Biochemist: Which surface of BamB from Legionella clemsonensis does this minibinder cover? Here are the starting sequences.

Target: MWRKPASVYKNMAIDDTTLYITDSDDVVWAINRQNGQVNWKQVALKARGLTEPVLMDNRVIVGDKTGLLHVLAKSNGNLISRAQLGGAITTAPSISRNNIYVMTSNGKLNRFSVS

Binder: SLHISPSSGFYIDKKIIKIFKKLAEKFIAKGGKKKDKKKYLKKQKNELAKIFKKEKLTPEEIEIVFILILKWVKKN

Predicted starting complex, target first:
Amino acid sequence: MWRKPASVYKNMAIDDTTLYITDSDDVVWAINRQNGQVNWKQVALKARGLTEPVLMDNRVIVGDKTGLLHVLAKSNGNLISRAQLGGAITTAPSISRNNIYVMTSNGKLNRFSVS
Amino acid sequence: SLHISPSSGFYIDKKIIKIFKKLAEKFIAKGGKKKDKKKYLKKQKNELAKIFKKEKLTPEEIEIVFILILKWVKKN
């Protein structure tokens, strides 16, 4: 099995133990940094045009070209929440404290809080 | 409980988008001096901060939003 380091570098987030990747098929991977083993993968988002992942506490967050913001559990990759926005999400969200900032294609800056 | 709800949002004026596109072009221009690019960026960032404060963004939020919009216009 061969990995493509260049595309992985563009589509990743990292914490102390784990590398999180959105691949070119829009599969989200969590990979152990120490040994390269796959902790989980989330395939339900295939072909949605995902942004690179961003991390927020115990969450992995991606946006897609249909305007959905997806929140996955860091521990197992399960979809735990989603929000529909009014335009495509093509730039990875930004995180500060418990807020998520998202630009959509219609030129709106959206802010979401997590409680 | 885990709940995501919008707490605020605003449309980015086309005038502001043009300013950010000029900022992106200044960073890409190969013939420009790095010192001049830094000075131009600081000036524009200060002007845009006035607009972002009017939207009641904190200083931390202003920095995050500035970078987010810059990344967004480079793709568009």
């Amino acid at each position: 099995m061969w990995r493509k380091p260049a595309s992985v570098y563009k589509n990743m987030a990292i914490d102390d133990t784990t590398l999180y990747i959105t691949d070119s098929d829009d599969v989200v991977w969590a990979i152990n940094r120490q040994n390269g083993q796959v902790n989980w993968k989330q395939v339900a988002l295939k072909a949605r045009g995902l942004t690179e992942p961003v991390l927020m506490d115990n969450r992995v967050i991606v946006g897609d070209k249909t305007g959905l913001l997806h929140v996955l559990a860091k521990s197992n990759g399960n979809l735990i929440s989603r929000a529909q926005l009014g335009g495509a999400i093509t730039t990875a969200p930004s995180i500060s404290r418990n807020n998520i900032y998202v630009m959509t294609s219609n030129g709106k800056l959206n802010r979401f809080s997590v409680s | 409980s885990l709940h995501i709800s919008p707490s605020s949002g605003f449309y980015i004026d086309k005038k502001i988008i043009k300013i950010f596109k000029k900022l992106a072009e200044k960073f890409i221009a190969k013939g420009g001096k790095k010192k001049d690019k830094k000075k131009y960026l600081k000036k524009q960032k200060n002007e845009l901060a006035k607009i972002f404060k009017k939207e009641k963004l904190t200083p931390e939020e202003i920095e995050i939003v500035f970078i987010l919009i810059l990344k967004w216009v480079k793709k568009n």

Structural biologist: Mostly a set of strands. The binder's first strand runs along target Lys108 to Val114, and its fourth helix lies across target Thr91, Ser96, Tyr101 and Met103. All the structures and binding effects we discuss are computed, not measured.

Biochemist: What happens when binder Pro6 goes to Leu, Ser8 to Thr and Gly32 to Lys?

Structural biologist: Predicted affinity increases, and this variant becomes the parent. Leu6 keeps proline's contact with target Phe112 and adds Asn110. Thr8 hydrogen-bonds to target Arg111, including backbone to backbone, where serine only grazed it. Position 32 stays off the target. Removing proline and adding a branched residue may favor strand pairing.

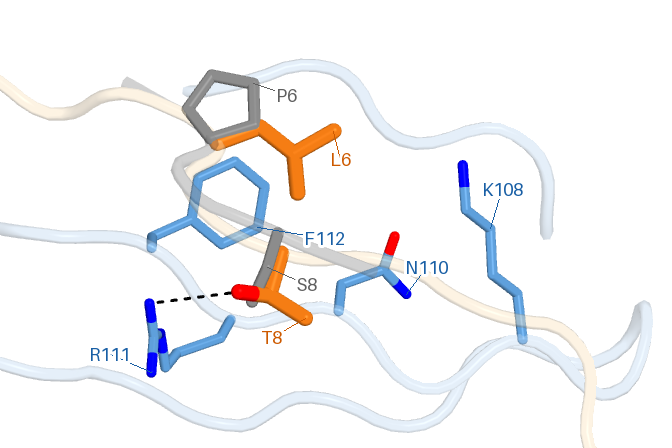
Ser8 to Thr and Pro6 to Leu near target Asn110, Arg111 and Phe112, with old side chains gray, new ones orange and target residues blue. Each close-up shows one of several predicted models, with close polar atoms joined by dashes; the description keeps to bonds found in a majority of the models.

Biochemist: Tyr11 to Ala and Glu60 to Gln?

Structural biologist: The predicted effect is strongly negative. Ala11 loses tyrosine's contact with target Lys108, and neutral Gln60 loses both the hydrogen bond to target Ser96 and the salt bridge to Arg97. Backbone pairing also frays at binder His3 and Thr8. Either change could be responsible.

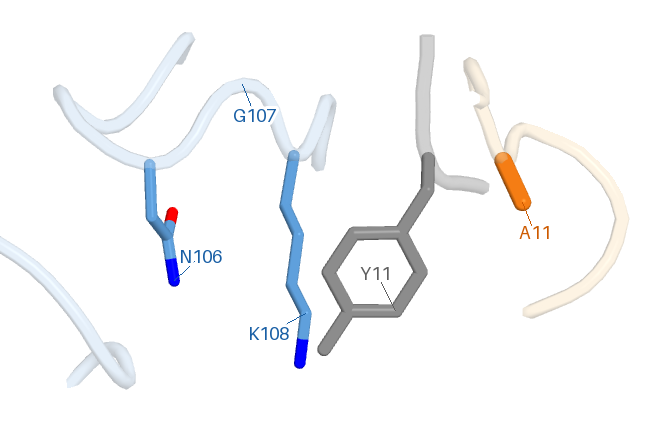
Tyr11 to Ala beside target Asn106, Gly107 and Lys108.

Biochemist: Ser1 to Tyr with Leu68 to Phe?

Structural biologist: This is predicted to be very damaging, and no reliable binding arrangement emerges. Ser1 only brushed target Ser115, whereas Leu68 nestled against target Tyr101, Val102 and Met103. A rigid ring may fit poorly there, but that is inference.

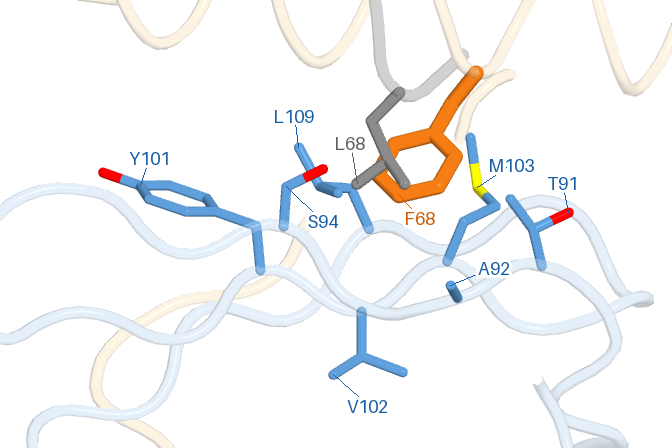
Leu68 to Phe with target Tyr101, Val102 and Met103.

Biochemist: And Leu68 to Phe alongside Ser7 to Glu, Ile12 to Arg and Lys71 to Arg?

Structural biologist: Predicted affinity falls sharply, again with the binder's placement uncertain. In the parent, Ser7 hydrogen-bonds to target Arg111, Ile12 rests against Met103 and Leu109, and Lys71 skims Thr91. A charge in Ile12's nonpolar setting could be costly, though no change is isolated.

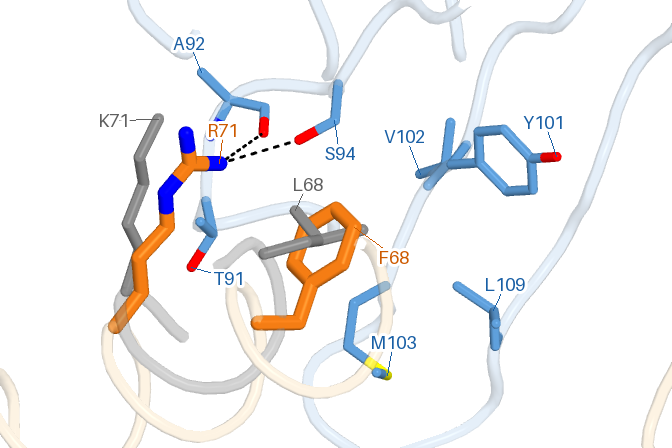
Leu68 to Phe and Lys71 to Arg near target Thr91, Tyr101 and Met103.

Biochemist: What about Ile4 to Leu and Ser5 to Lys?

Structural biologist: The pair is predicted to strengthen binding, so both carry forward. Leu4 stays against target Val71 and trades Phe112 for Arg82, while Lys5 keeps serine's backbone bond to target Ser113. Binder Tyr11 also reaches target Asn106. These small shifts don't clearly explain the gain.

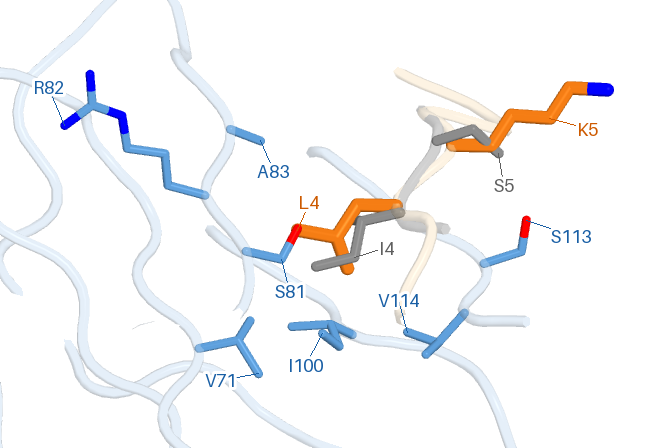
Ile4 to Leu and Ser5 to Lys near target Val71, Arg82 and Ser113.

Biochemist: Leu2 to Val, Phe10 to Val, Tyr11 to Gln and Asp13 to Pro?

Structural biologist: Together they are predicted to be advantageous, giving a new parent. Val2 gives up target Val71 and Val114 but keeps Arg59, Ile80 and Ser81, adding a backbone hydrogen bond to Ser81. Val10 retains only its backbone pairing with target Leu109, which binder Ile12 and Phe52 now contact. Gln11 replaces tyrosine's packing with hydrogen bonds to the backbone of target Asn106 and Gly107. Position 13 makes no lasting contact. The new bonds may secure both ends of the strand.

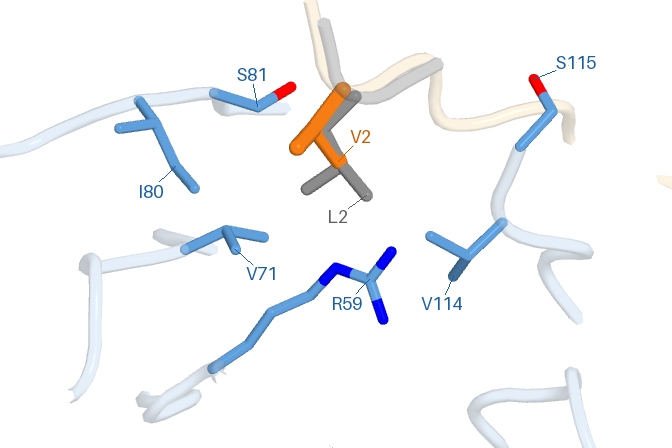
Leu2 to Val beside target Arg59, Ile80 and Ser81.

Biochemist: Gly9 to Gln with Ile67 to Lys?

Structural biologist: The predicted effect is positive, and both join the parent. Glycine made only glancing contacts, whereas Gln9 lies against target Lys108 and hydrogen-bonds to Asn110. Position 67 stays clear of the target, so Gln9, whose amide suits these polar neighbors, is the likelier contributor.

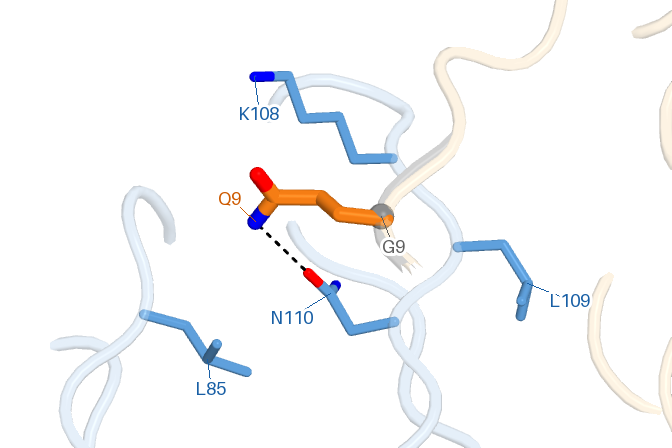
Gly9 to Gln near target Lys108 and Asn110.

Biochemist: Lys5 to Arg, Glu60 to Pro, Ile64 to Asn and Leu68 to Ala?

Structural biologist: They are predicted to weaken binding greatly. Arg5 adds a hydrogen bond to target Ser113, and Asn64 one to Ser96. But Pro60 loses target Ser96 and Arg97, and Ala68 hardly reaches Tyr101 and Met103, where leucine fitted. The new bonds apparently cannot replace a salt bridge and nonpolar packing.

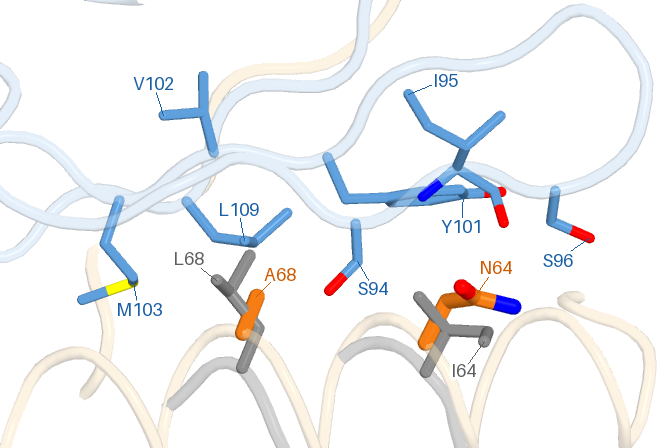
Leu68 to Ala and Ile64 to Asn near target Ser96, Tyr101 and Met103.

Biochemist: Suppose Val2, Leu4 and Val10 all go to Gln, and Lys71 to His?

Structural biologist: Predicted affinity decreases steeply. Gln2 loses valine's bond to target Ser81 and only skims Arg59 and Ile80. Gln4 bonds to Ser81 but puts a polar group against Val71, Phe112 and Val114, which may be costly. Gln10 keeps the backbone pairing, and His71 adds a bond to target Thr91. Binder Glu60 also loses its salt bridge.

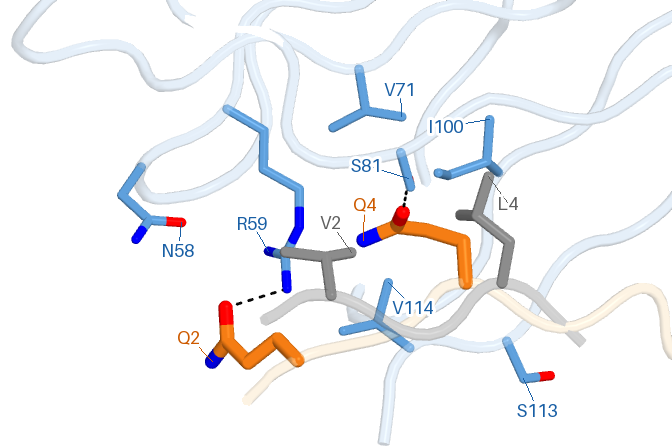
Leu4 to Gln and Val2 to Gln near target Arg59, Val71 and Ser81.

Biochemist: Leu4 to Trp and Val65 to Leu?

Structural biologist: The predicted effect is negative. Trp4 leaves target Arg82 but touches more residues than leucine did, including Leu69, Ile100 and Phe112, and bonds to Ser81. Leu65 keeps valine's partners, target Tyr101 and Leu109, while binder Glu61 loses its packing against Tyr101. The contacts offer no clear explanation.

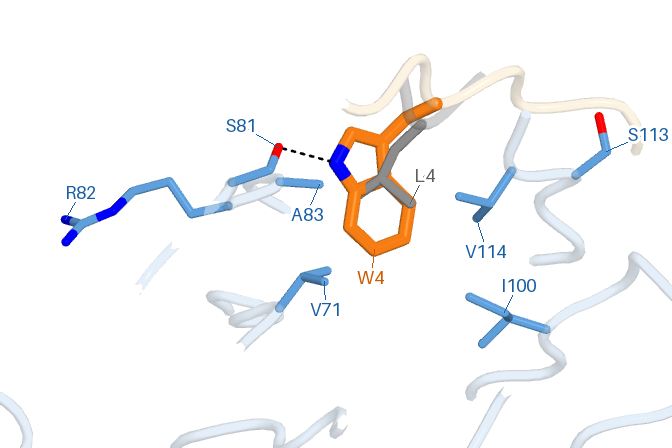
Leu4 to Trp among target Val71, Ser81, Ile100 and Val114.

Biochemist: Ser7 to Ala, Gln9 to Ile and Leu68 to Phe?

Structural biologist: That combination is predicted to be highly damaging. Ala7 keeps its backbone pairing with target Arg111 but loses serine's other bonds there. Ile9 loses target Lys108 and Asn110. Phe68 contacts target Thr91 and Met103, leaving Tyr101 and Val102. Both strand and helix seem less well seated.

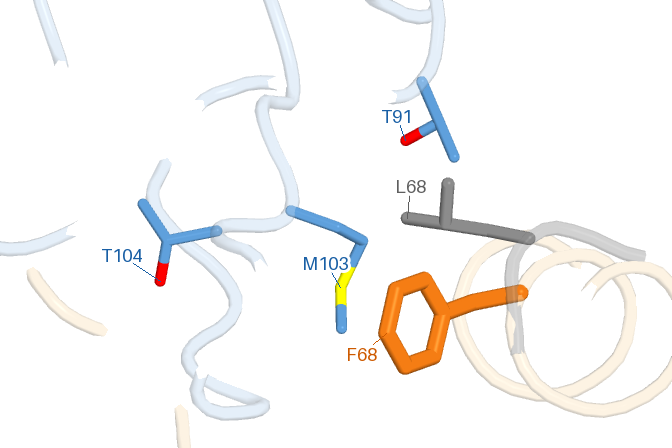
Leu68 to Phe near target Thr91 and Met103, with the old binder laid onto the new pose.

Biochemist: Leu57 to Arg and Glu61 to Lys?

Structural biologist: These are predicted to weaken binding. Glu61 bonded to target Tyr101 and formed a salt bridge with Arg111, and lysine does neither. Arg57 brings a positive charge near that same arginine, which leucine only brushed, so repulsion plausibly contributes.

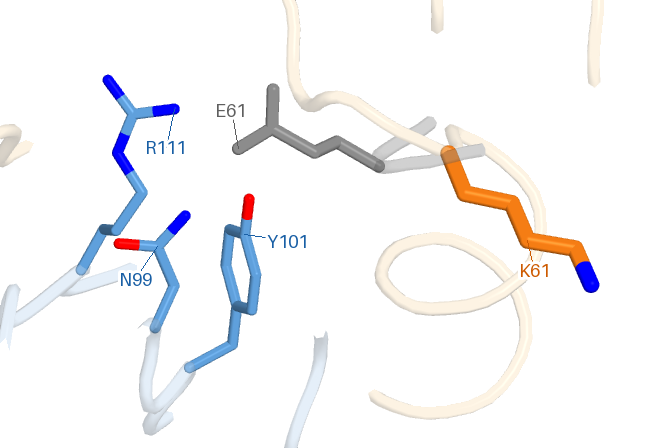
Glu61 to Lys near target Asn99, Tyr101 and Arg111.

Biochemist: Ser7 to Arg with Glu61 to Trp?

Structural biologist: A large decrease in affinity is predicted. Arg7 keeps the backbone pairing but exchanges serine's other bonds to target Arg111 for one to Ser113. Trp61 lies against target Tyr101 and Leu109, without glutamate's hydrogen bond or salt bridge. Arg111 thus loses polar partners and gains a positive neighbor, probably a poor trade.

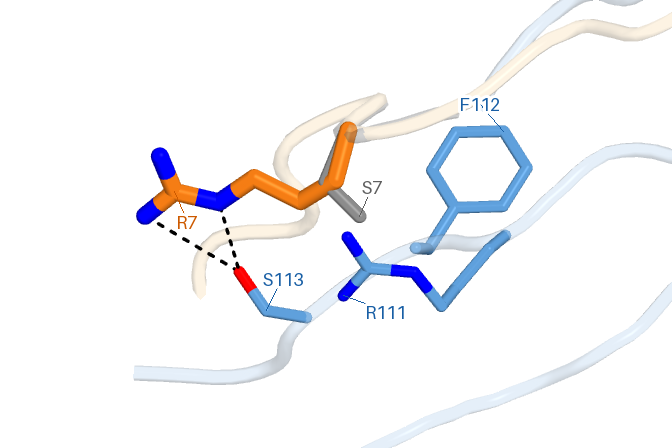
Ser7 to Arg beside target Arg111, Phe112 and Ser113.

Biochemist: Thr8 to Glu and Ile64 to Thr?

Structural biologist: They are predicted to be tolerated, with no clear gain, so the parent stays. Glu8 replaces threonine's side-chain bond to target Arg111 with a salt bridge, while binder Glu61 loses its own. Thr64 keeps target Ser96 and swaps Tyr101 for Ser94. Gains and losses may cancel.

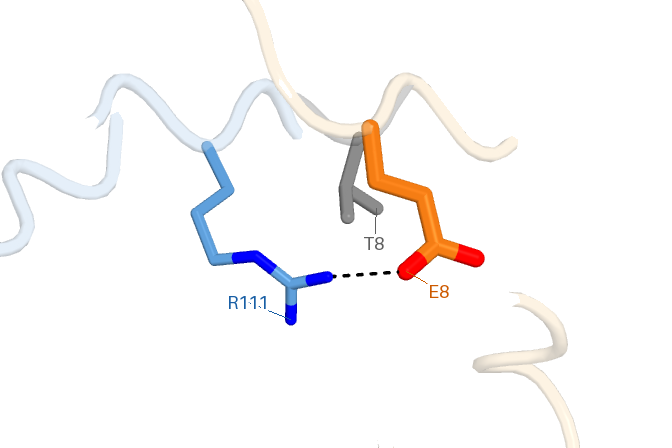
Thr8 to Glu beside target Arg111.

Biochemist: Ser7 to Glu, Val10 to Tyr, Glu47 to Lys and Lys71 to Leu?

Structural biologist: Predicted affinity decreases. Glu7 keeps the backbone pairing but bonds to target Ser113, forming no salt bridge with Arg111, and both it and binder Thr8 lose hydrogen bonds to that arginine. Tyr10 adds no contact, position 47 stays off the target, and Leu71 loosens contact with target Thr91. The weakened network around Arg111 may matter.

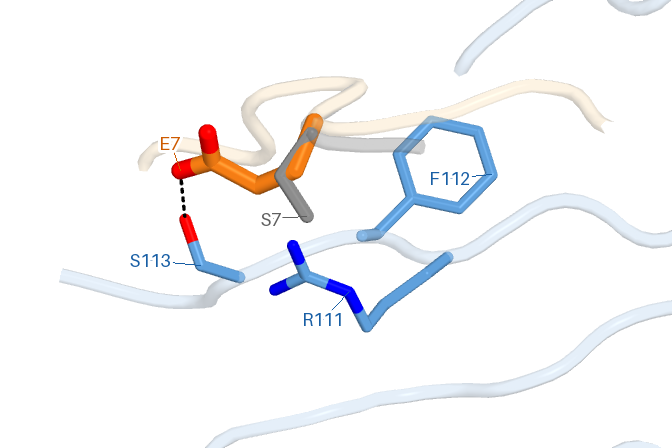
Ser7 to Glu near target Arg111 and Ser113.

Biochemist: Ser1 to Gly and His3 to Arg?

Structural biologist: The predicted effect is neutral, and neither is kept. Position 1 still just brushes target Ser115, and position 3 still pairs with it through the backbone, which probably makes the side chain less important.

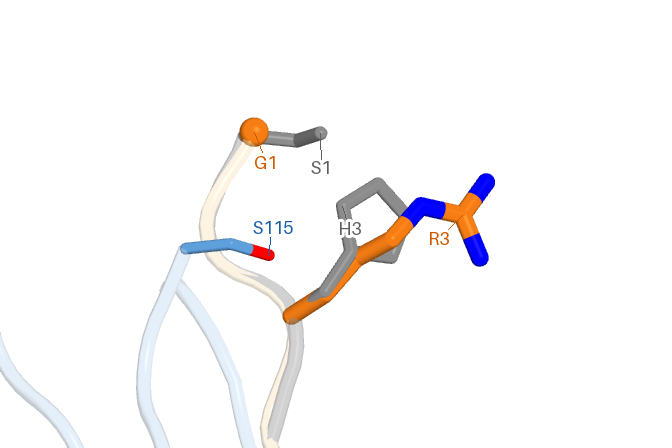
His3 to Arg and Ser1 to Gly beside target Ser115.

Biochemist: Which design comes out best overall?

Structural biologist: The parent that acquired Gln9 and Lys67. Its interface is confidently modelled, and it is predicted to bind far better than the starting design.

Final binder: SVHLKLSTQVQIPKKIIKIFKKLAEKFIAKGKKKKDKKKYLKKQKNELAKIFKKEKLTPEEIEIVFKLILKWVKKN

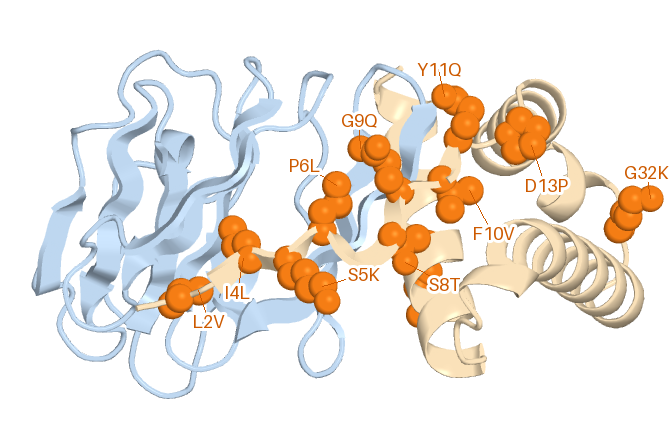
The final complex, with the target pale blue, the binder pale orange and side chains that differ from the start as orange spheres.

Biochemist: So what does this target want from a binder?

Structural biologist: The predictions favor a strand paired along target Gly107 to Ser115, with aliphatic side chains at binder positions 2, 4, 6 and 12, Ser7 and Thr8 bonding to target Arg111, and glutamines at 9 and 11 bonding to target Asn110 and the Asn106 to Gly107 backbone. On the helix, they favor Glu60 and Glu61 facing target Arg97 and Arg111, and Leu68 against Tyr101 and Met103, with binder Trp72, never varied, also covering Met103.

Since changes came in groups, the cautions are inferences. The predictions argue against positive charge near target Arg111, removing either helix glutamate, replacing Ser7, Phe or Ala at 68, and Gln or Trp at 4.